Q: How does a nanobody grip a largely helical site where tyrosine and proline rings lie among charged side chains, amides and exposed backbone? The target is a SAM domain-containing protein from Pleosporales.

Target sequence: MSFRALPQSADRKTLFAKLGLNDQVHRLMLEEAARSRDRLSIDPQNLTPHAKSNARVAQPYKWDQLSEMAKYSAQKDLAKYASEYTKPYYEQGWWTNGDNEENWVARWYLWHSFRYRDNRDNRGQVCE

Starting nanobody: EVQLVESGGGLVQAGGSLRLSCVASGITISGHVMAWYRQPPGNERDWVATINEGRTRYADSVKGRFTVSRDNAKNTLYLQMNSLEPEDTATYYCWDPSFLIWGQGTLVTVSS

The predicted pose of the binder on its target:
């Protein structure tokens, strides 16, 4: 039986049940993902060709402005450099998509980190 | 008090086998994600294996040689280590993600 990847939009309850997470580990993974998001969001080499040619695109870059190659590389790095507390959870996320090995756990956290930042910024709220 | 207590370590010649046990008390480990780590002398702690229900994952260095399993009736996690190599020499720790405290571990020494 295969362990099916969850989509990046899966809700928190489903994620927790599938991975056996608790709140403490979840917060550590969010912190790691936020740092990865910040690195990903400032390097223009990570932009799609369309976004590179658009003068209105500015840092920090949005999820949809970043290439899938950049997102894929960031997922692998997040899982590879995970702390000893989070490593077992990222290790559950490896799967093969065509010719590429991907990590759906890392993708979930990375995408939600963008979503959290961008929703907060759109509301104009000060970061807590 | 929650405790995880490792046992079964010892001195073994290269090519040999050992089975480590980790007995949990104060919690029921059924349904938990559990892991084994090892700390070679003078080095950082390295992840070895994870079990989540019936799914297992292994570090590349131990794949095919080590097997993690669980006996829920005994509240015990196991690590079966076959084809041991000197590079497997380490103190082995079991871990439940709910804990931030590591126990004493069990020392495995593999002689050439």
């Amino acid at each position: 039986m295969s362990f099916r990847a969850l989509p990046q939009s899966a809700d928190r309850k489903t994620l927790f049940a599938k991975l056996g997470l608790n709140d403490q580990v979840h917060r550590l993974m969010l912190e790691e993902a936020a740092r990865s998001r910040d690195r990903l969001s400032i390097d223009p080499q990570n932009l799609t060709p369309h976004a590179k040619s658009n003068a209105r695109v500015a840092q920090p870059y949005k999820w949809d402005q970043l290439s899938e190659m950049a997102k894929y590389s960031a997922q692998k790095d997040l899982a590879k450099y995970a702390s000893e507390y989070t490593k077992p959870y990222y290790e559950q996320g490896w799967w093969t998509n065509g010719d590429n090995e991907e990590n759906w756990v890392a993708r979930w956290y990375l995408w939600h980190s963008f979503r959290y930042r961008d929703n907060r910024d759109n509301r104009g709220q000060v970061c807590e | 008090e929650v405790q995880l207590v490792e046992s079964g370590g010892g001195l073994v010649q290269a090519g040999g086998s050992l089975r480590l046990s980790c007995v949990a008390s104060g919690i029921t480990i059924s349904g938990h994600v559990m892991a084994w780590y090892r700390q070679p002398p003078g080095n950082e702690r390295d992840w070895v294996a994870t079990i989540n229900e019936g799914r297992t994952r292994y570090a590349d260095s131990v794949k095919g040689r080590f097997t993690v399993s669980r006996d829920n009736a005994k509240n015990t996690l196991y690590l079966q280590m076959n084809s041991l190599e000197p590079e497997d020499t380490a103190t082995y720790y079991c871990w439940d993600p709910s804990f931030l405290i590591w126990g004493q571990g069990t020392l495995v020494t593999v002689s050439s």

A: It has to combine nonpolar packing with well-placed polar bonds. With each chain numbered sequentially, the binder's Ala35, Tyr37, Thr50 and Trp95 surround target Pro88, its Arg45 forms a salt bridge with target Glu84, and its CDR2 loop hydrogen-bonds to target backbone. All structures and binding outcomes here are computed, and none is measured.

Q: Binder Asn52, in CDR2, hydrogen-bonds to target Gln92 and the Lys18 backbone. Tell me if Asn52→Asp compromises binding.

A: Yes, predicted binding is severely compromised, and no reliable complex emerges. Aspartate adds a charge and cannot donate the amide's hydrogen bonds, which probably matters here.

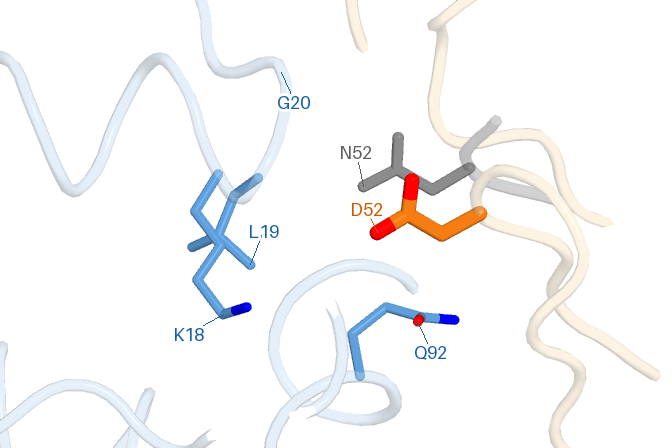
Asn52→Asp by target Lys18, Leu19, Gly20 and Gln92, with the old side chain gray, the new one orange and target residues blue. The close-ups each come from a single predicted structure, whose polar contacts are dashed; only those that persist from model to model count as bonds in the text.

Q: Binder Arg57, also in CDR2, bonds to the backbone of target Glu91 and Trp94. Tell me what Arg57→His does to affinity.

A: It raises predicted affinity and is carried forward. His57 rests against target Gln92, while binder Asn52 and Arg55 gain bonds to the backbone of target Leu19 and Lys18, respectively. A compact ring may let the loop seat better.

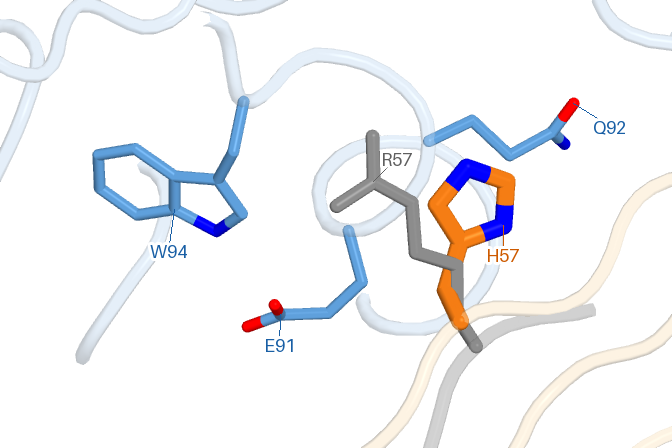
Arg57→His by target Glu91, Gln92 and Trp94.

Q: Binder Val33, in CDR1, touches target Gly20 and Tyr89, and binder Arg55 touches target Phe3 and Lys18. Where does Val33→Tyr with Arg55→Met land relative to the best design so far?

A: Far below it, with no dependable binding mode predicted. Tyrosine may crowd valine's space, but this round cannot separate the two replacements.

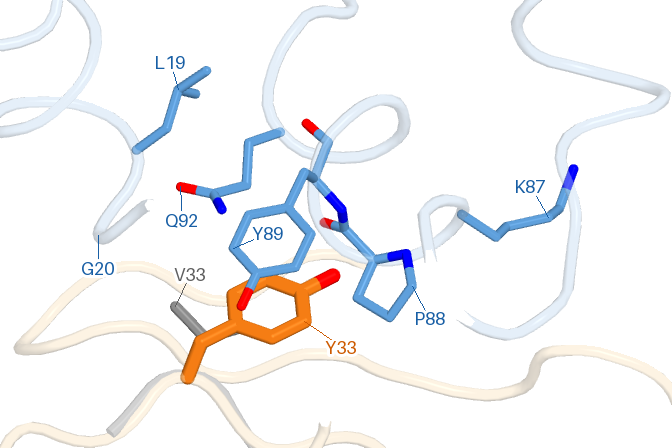
Val33→Tyr, overlaid on the earlier pose, by target Gly20, Pro88 and Tyr89.

Q: Binder Pro97, in CDR3, lies against target Tyr89. Does Pro97→Arg do anything to binding at all?

A: Yes, it greatly weakens predicted binding, leaving the nanobody's placement uncertain. A long, charged side chain probably fits poorly here.

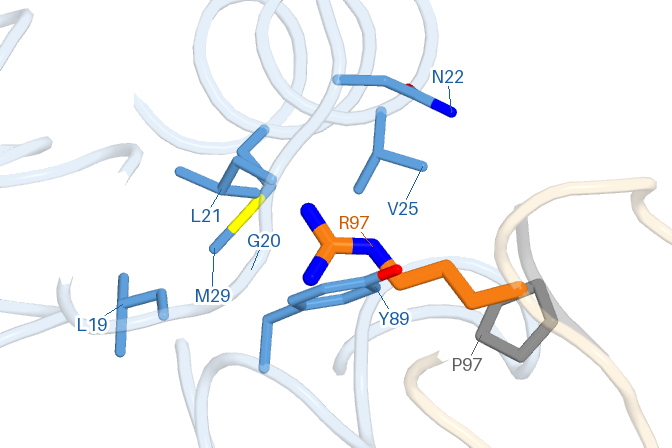
Pro97→Arg, overlaid on the earlier pose, by target Asn22, Val25 and Tyr89.

Q: Binder Leu100, in CDR3, contacts target Gln24 and Tyr85. I'm deciding whether to order Leu100→Tyr. Does it bind better or worse?

A: Neither; it is predicted to be about the same, so leucine stays. Tyrosine keeps both contacts and reaches target Leu28, to no evident benefit.

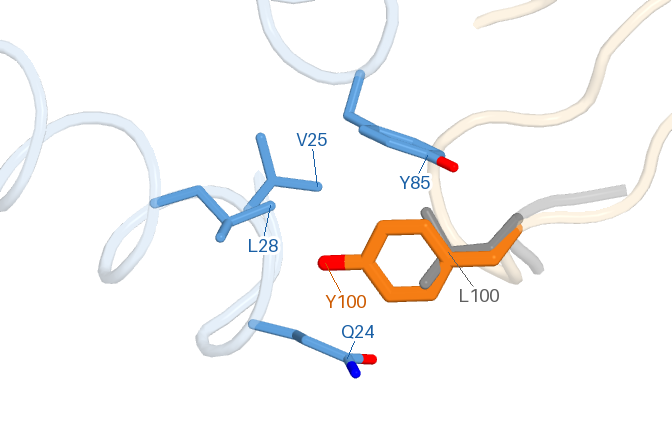
Leu100→Tyr by target Gln24, Leu28 and Tyr85.

Q: In CDR2, binder Thr50 sits on target Pro88, and binder Arg55 still meets target Phe3 and Lys18. Tell me if Thr50→Arg with Arg55→Asp compromises binding.

A: Yes, heavily, in a prediction that finds no convincing complex. Crowding at target Pro88 or the charge reversal at binder position 55 could be responsible.

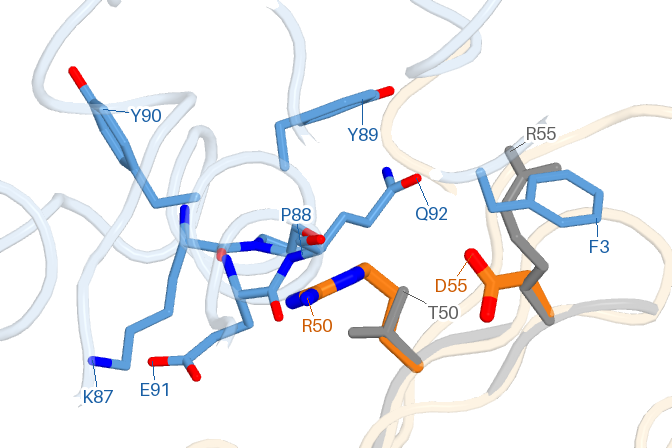
Thr50→Arg and Arg55→Asp, overlaid on the earlier pose, by target Phe3, Pro88 and Gln92.

Q: Binder Ser98, in CDR3, bonds through its backbone to target Asn22. What does Ser98→Pro do to affinity?

A: It leaves predicted affinity essentially unchanged, and serine stays. Proline keeps that bond, which apparently doesn't need serine's side chain, though binder Asn52 loses its bond to target Leu19.

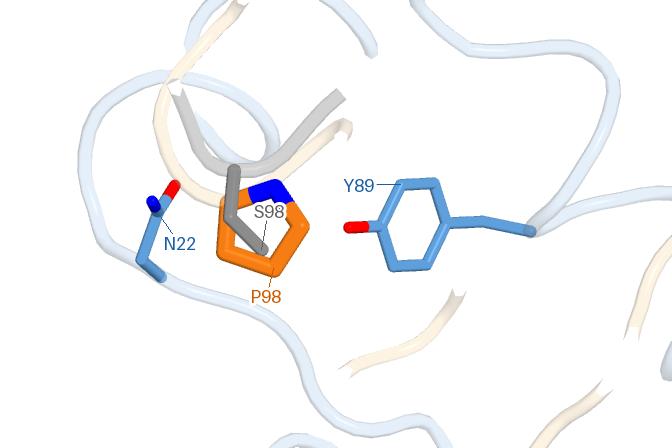
Ser98→Pro by target Asn22 and Tyr89.

Q: With binder Ser98 at target Asn22 and binder Leu100 on target Gln24 and Tyr85, where does Ser98→Lys with Leu100→Arg land?

A: Far below the best design so far, without a trustworthy modelled complex. Two added positive charges may suit this partly aromatic patch poorly, although either replacement alone might explain it.

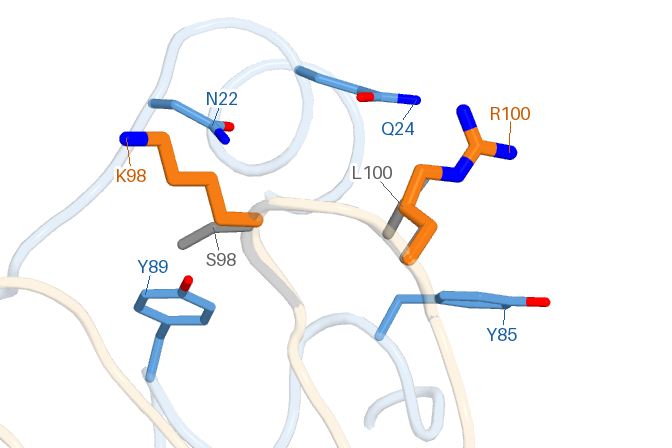
Ser98→Lys and Leu100→Arg, overlaid on the earlier pose, by target Asn22, Gln24 and Tyr85.

Q: Arg55→Gly removes the binder side chain that reaches target Phe3 and the Lys18 backbone. Does it do anything to binding?

A: Yes, predicted binding weakens sharply, and no clear docking position remains. The cause could be the lost contacts or glycine's flexibility loosening CDR2.

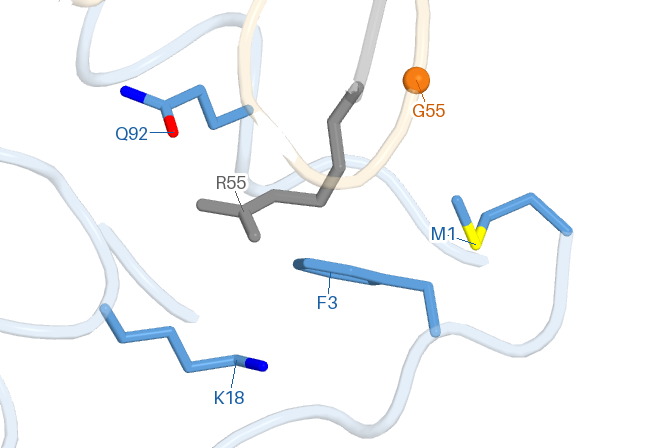
Arg55→Gly by target Phe3, Lys18 and Gln92.

Q: Binder Asn52 now bonds to target Gln92 and the backbone of Lys18 and Leu19. If I order Asn52→Leu, should I expect better or worse binding?

A: Worse; predicted binding drops. Leucine touches target Leu19 and Gly20, but that packing apparently cannot repay the lost hydrogen bonds.

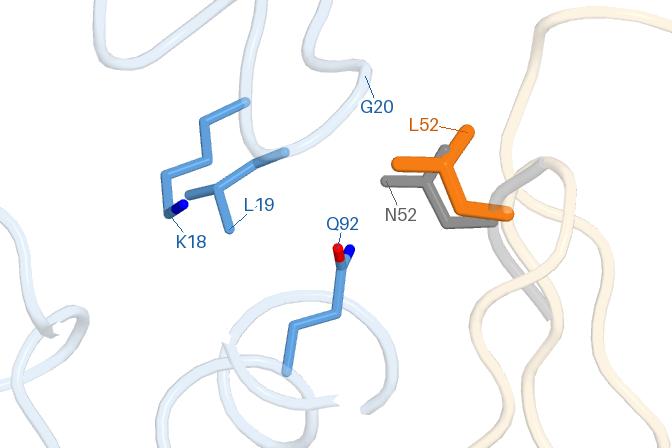
Asn52→Leu by target Lys18, Leu19, Gly20 and Gln92.

Q: Take that same hydrogen-bonding Asn52, plus binder Pro97 on target Tyr89. Tell me if Asn52→Asp with Pro97→Phe compromises binding.

A: Yes, severely, with no credible complex predicted. Aspartate alone is already very damaging in the starting design, so this says little about phenylalanine.

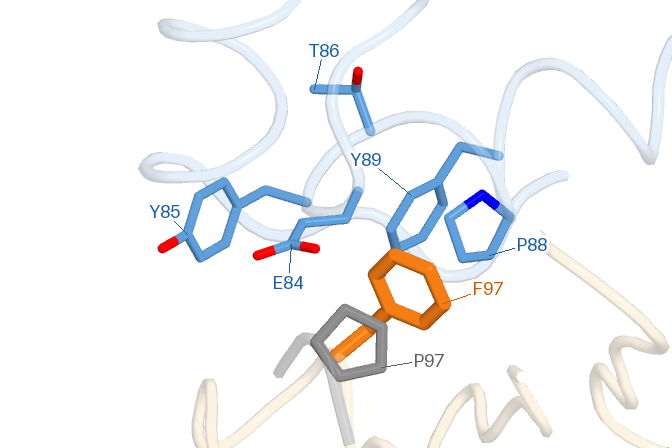
Pro97→Phe, overlaid on the earlier pose, by target Tyr85, Pro88 and Tyr89.

Q: Return to binder Arg55, against target Phe3 and Lys18. Tell me what Arg55→Ala does to affinity.

A: Predicted affinity is about unchanged, so arginine stays. Alanine makes no lasting target contact, and binder Leu100 loses touch with target Gln24. Arginine's contacts thus look dispensable, which points to flexibility as glycine's likely problem.

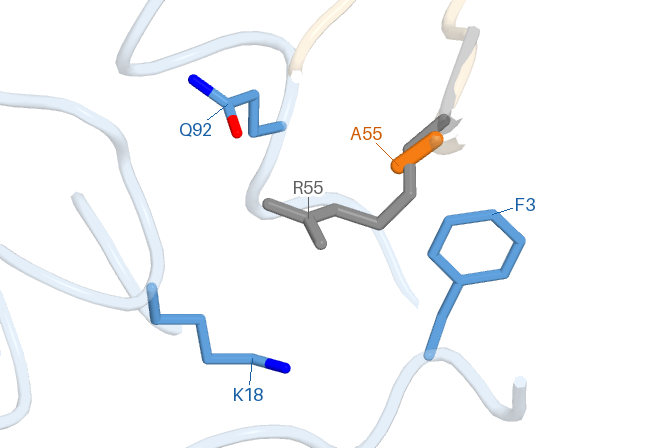
Arg55→Ala by target Phe3, Lys18 and Gln92.

Q: Binder Arg55 has those same partners, and binder His57 rests on target Gln92. Where does Arg55→Ser with His57→Phe land relative to the best design so far?

A: Above it in the prediction, and both are carried forward. Ser55 touches target Phe3, while Phe57 meets target Phe3 and Gln92. The larger, nonpolar ring may pack better, but neither replacement is tested alone.

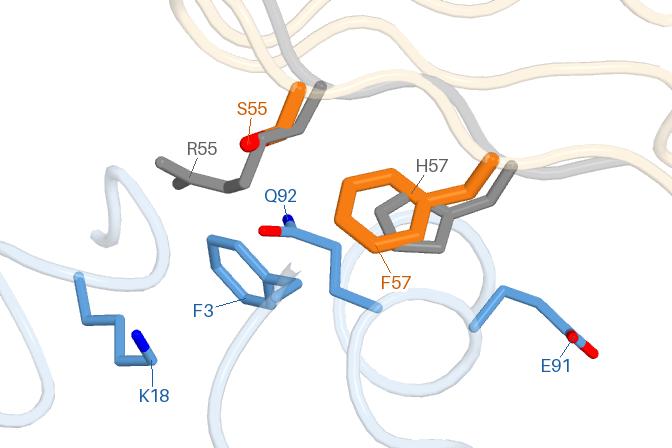
Arg55→Ser and His57→Phe by target Phe3, Lys18, Glu91 and Gln92.

Q: Binder Thr50 contacts target Pro88, and binder Phe57 contacts target Phe3 and Gln92. Does Thr50→Gln with Phe57→Tyr do anything at all?

A: Yes, it greatly weakens predicted binding. Gln50 adds a bond to target Pro88's backbone, but Tyr57 keeps only target Gln92. Binder Val33 loses target Gly20, and binder Ala35 loses target Pro88. Extra bulk at either position may pry the surfaces apart.

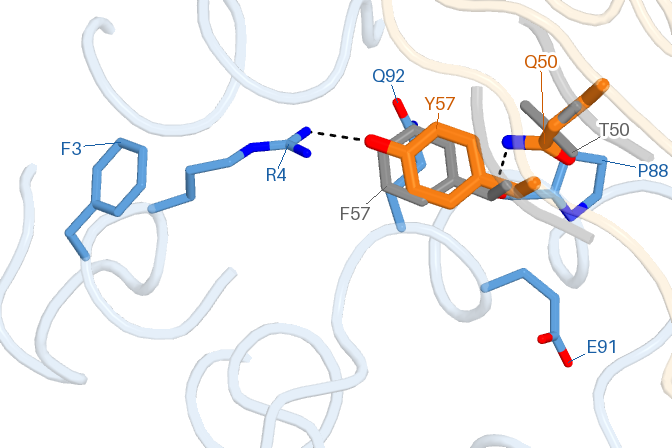
Thr50→Gln and Phe57→Tyr by target Phe3, Pro88 and Gln92.

Q: Binder Phe57 still meets target Phe3 and Gln92, while binder Ser98 now only grazes target Asn22 and Tyr89. I'm considering ordering Phe57→Arg with Ser98→Gly. Better or worse?

A: Worse; expected binding drops. Arg57 contacts target Glu91 and bonds to the Gln92 and Trp94 backbone, and Gly98's backbone bonds to target Asn22 and Tyr89. However, binder positions 55 and 57 both lose target Phe3. The result fits the earlier preference for a ring at 57, though glycine may contribute.

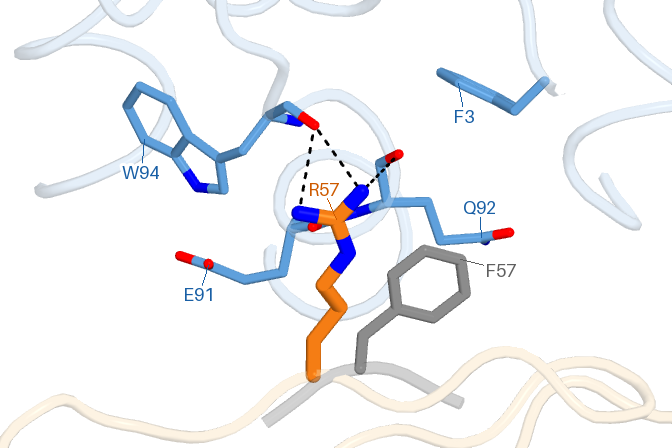
Phe57→Arg by target Phe3, Glu91, Gln92 and Trp94.

Q: Binder Pro97 still lies on target Tyr89. Tell me if Pro97→Gly compromises binding.

A: It doesn't; it strengthens predicted binding and is kept. Gly97's backbone bonds to target Asn22, binder Trp95 gains packing against target Pro88 and Tyr89, and binder Arg45 against target Glu84. Removing the rigid ring may let CDR3 settle closer.

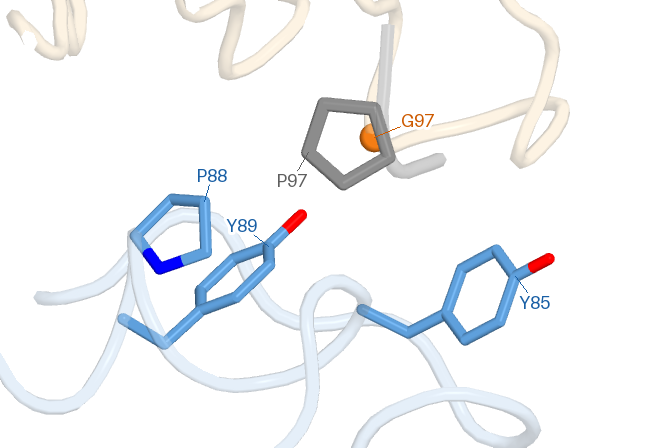
Pro97→Gly by target Tyr85, Pro88 and Tyr89.

Q: In this design, binder Asn52 retains its bonds to target Lys18, Leu19 and Gln92. What does Asn52→Leu do to affinity now?

A: It lowers predicted affinity steeply, and no well-defined complex remains. As before, leucine's inability to make those hydrogen bonds is the likely reason.

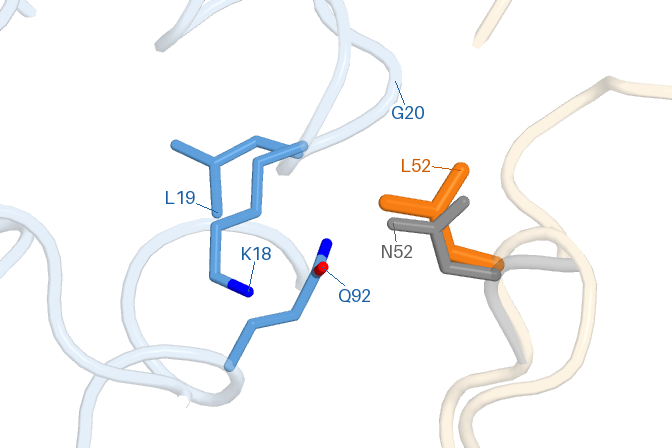
Asn52→Leu, overlaid on the earlier pose, by target Lys18, Leu19, Gly20 and Gln92.

Q: Which design is best overall?

A: The one carrying Arg55→Ser, Arg57→Phe and Pro97→Gly. It is predicted to bind far better than the starting nanobody, with a confidently modelled interface.

Final sequence: EVQLVESGGGLVQAGGSLRLSCVASGITISGHVMAWYRQPPGNERDWVATINEGSTFYADSVKGRFTVSRDNAKNTLYLQMNSLEPEDTATYYCWDGSFLIWGQGTLVTVSS

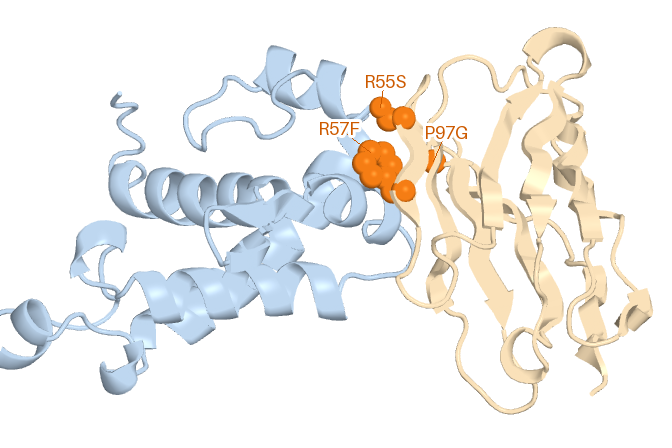
The final complex, with the target pale blue, the binder pale orange and the side chains that differ from the start as orange spheres.

Q: So what does this target want from a binder?

A: The predictions favor close packing around target Tyr85, Pro88 and Tyr89, supplied by the binder's small Val33, Ala35 and Thr50 and its aromatic Tyr37, Trp47 and Trp95. Alongside, binder Tyr37, Arg45 and Trp102 hold target Glu84. Most of these positions are never varied, so their roles rest on the modelled contacts.

In the binder's loops, the predictions favor asparagine at 52 for hydrogen bonding, a ring at 57 against target Gln92, and glycine at 97, whose backbone reaches target Asn22. There is some latitude elsewhere: position 55 accepts arginine, alanine or serine, 98 accepts serine or proline, and 100 accepts leucine or tyrosine.

They disfavor aspartate or leucine at 52, glycine at 55 and arginine at 97. Larger residues at 33 or 50 and positive charges at 98 and 100 also look risky, though that evidence comes only from paired replacements. Added hydrogen bonds do not guarantee better predicted binding, particularly when nearby packing is lost.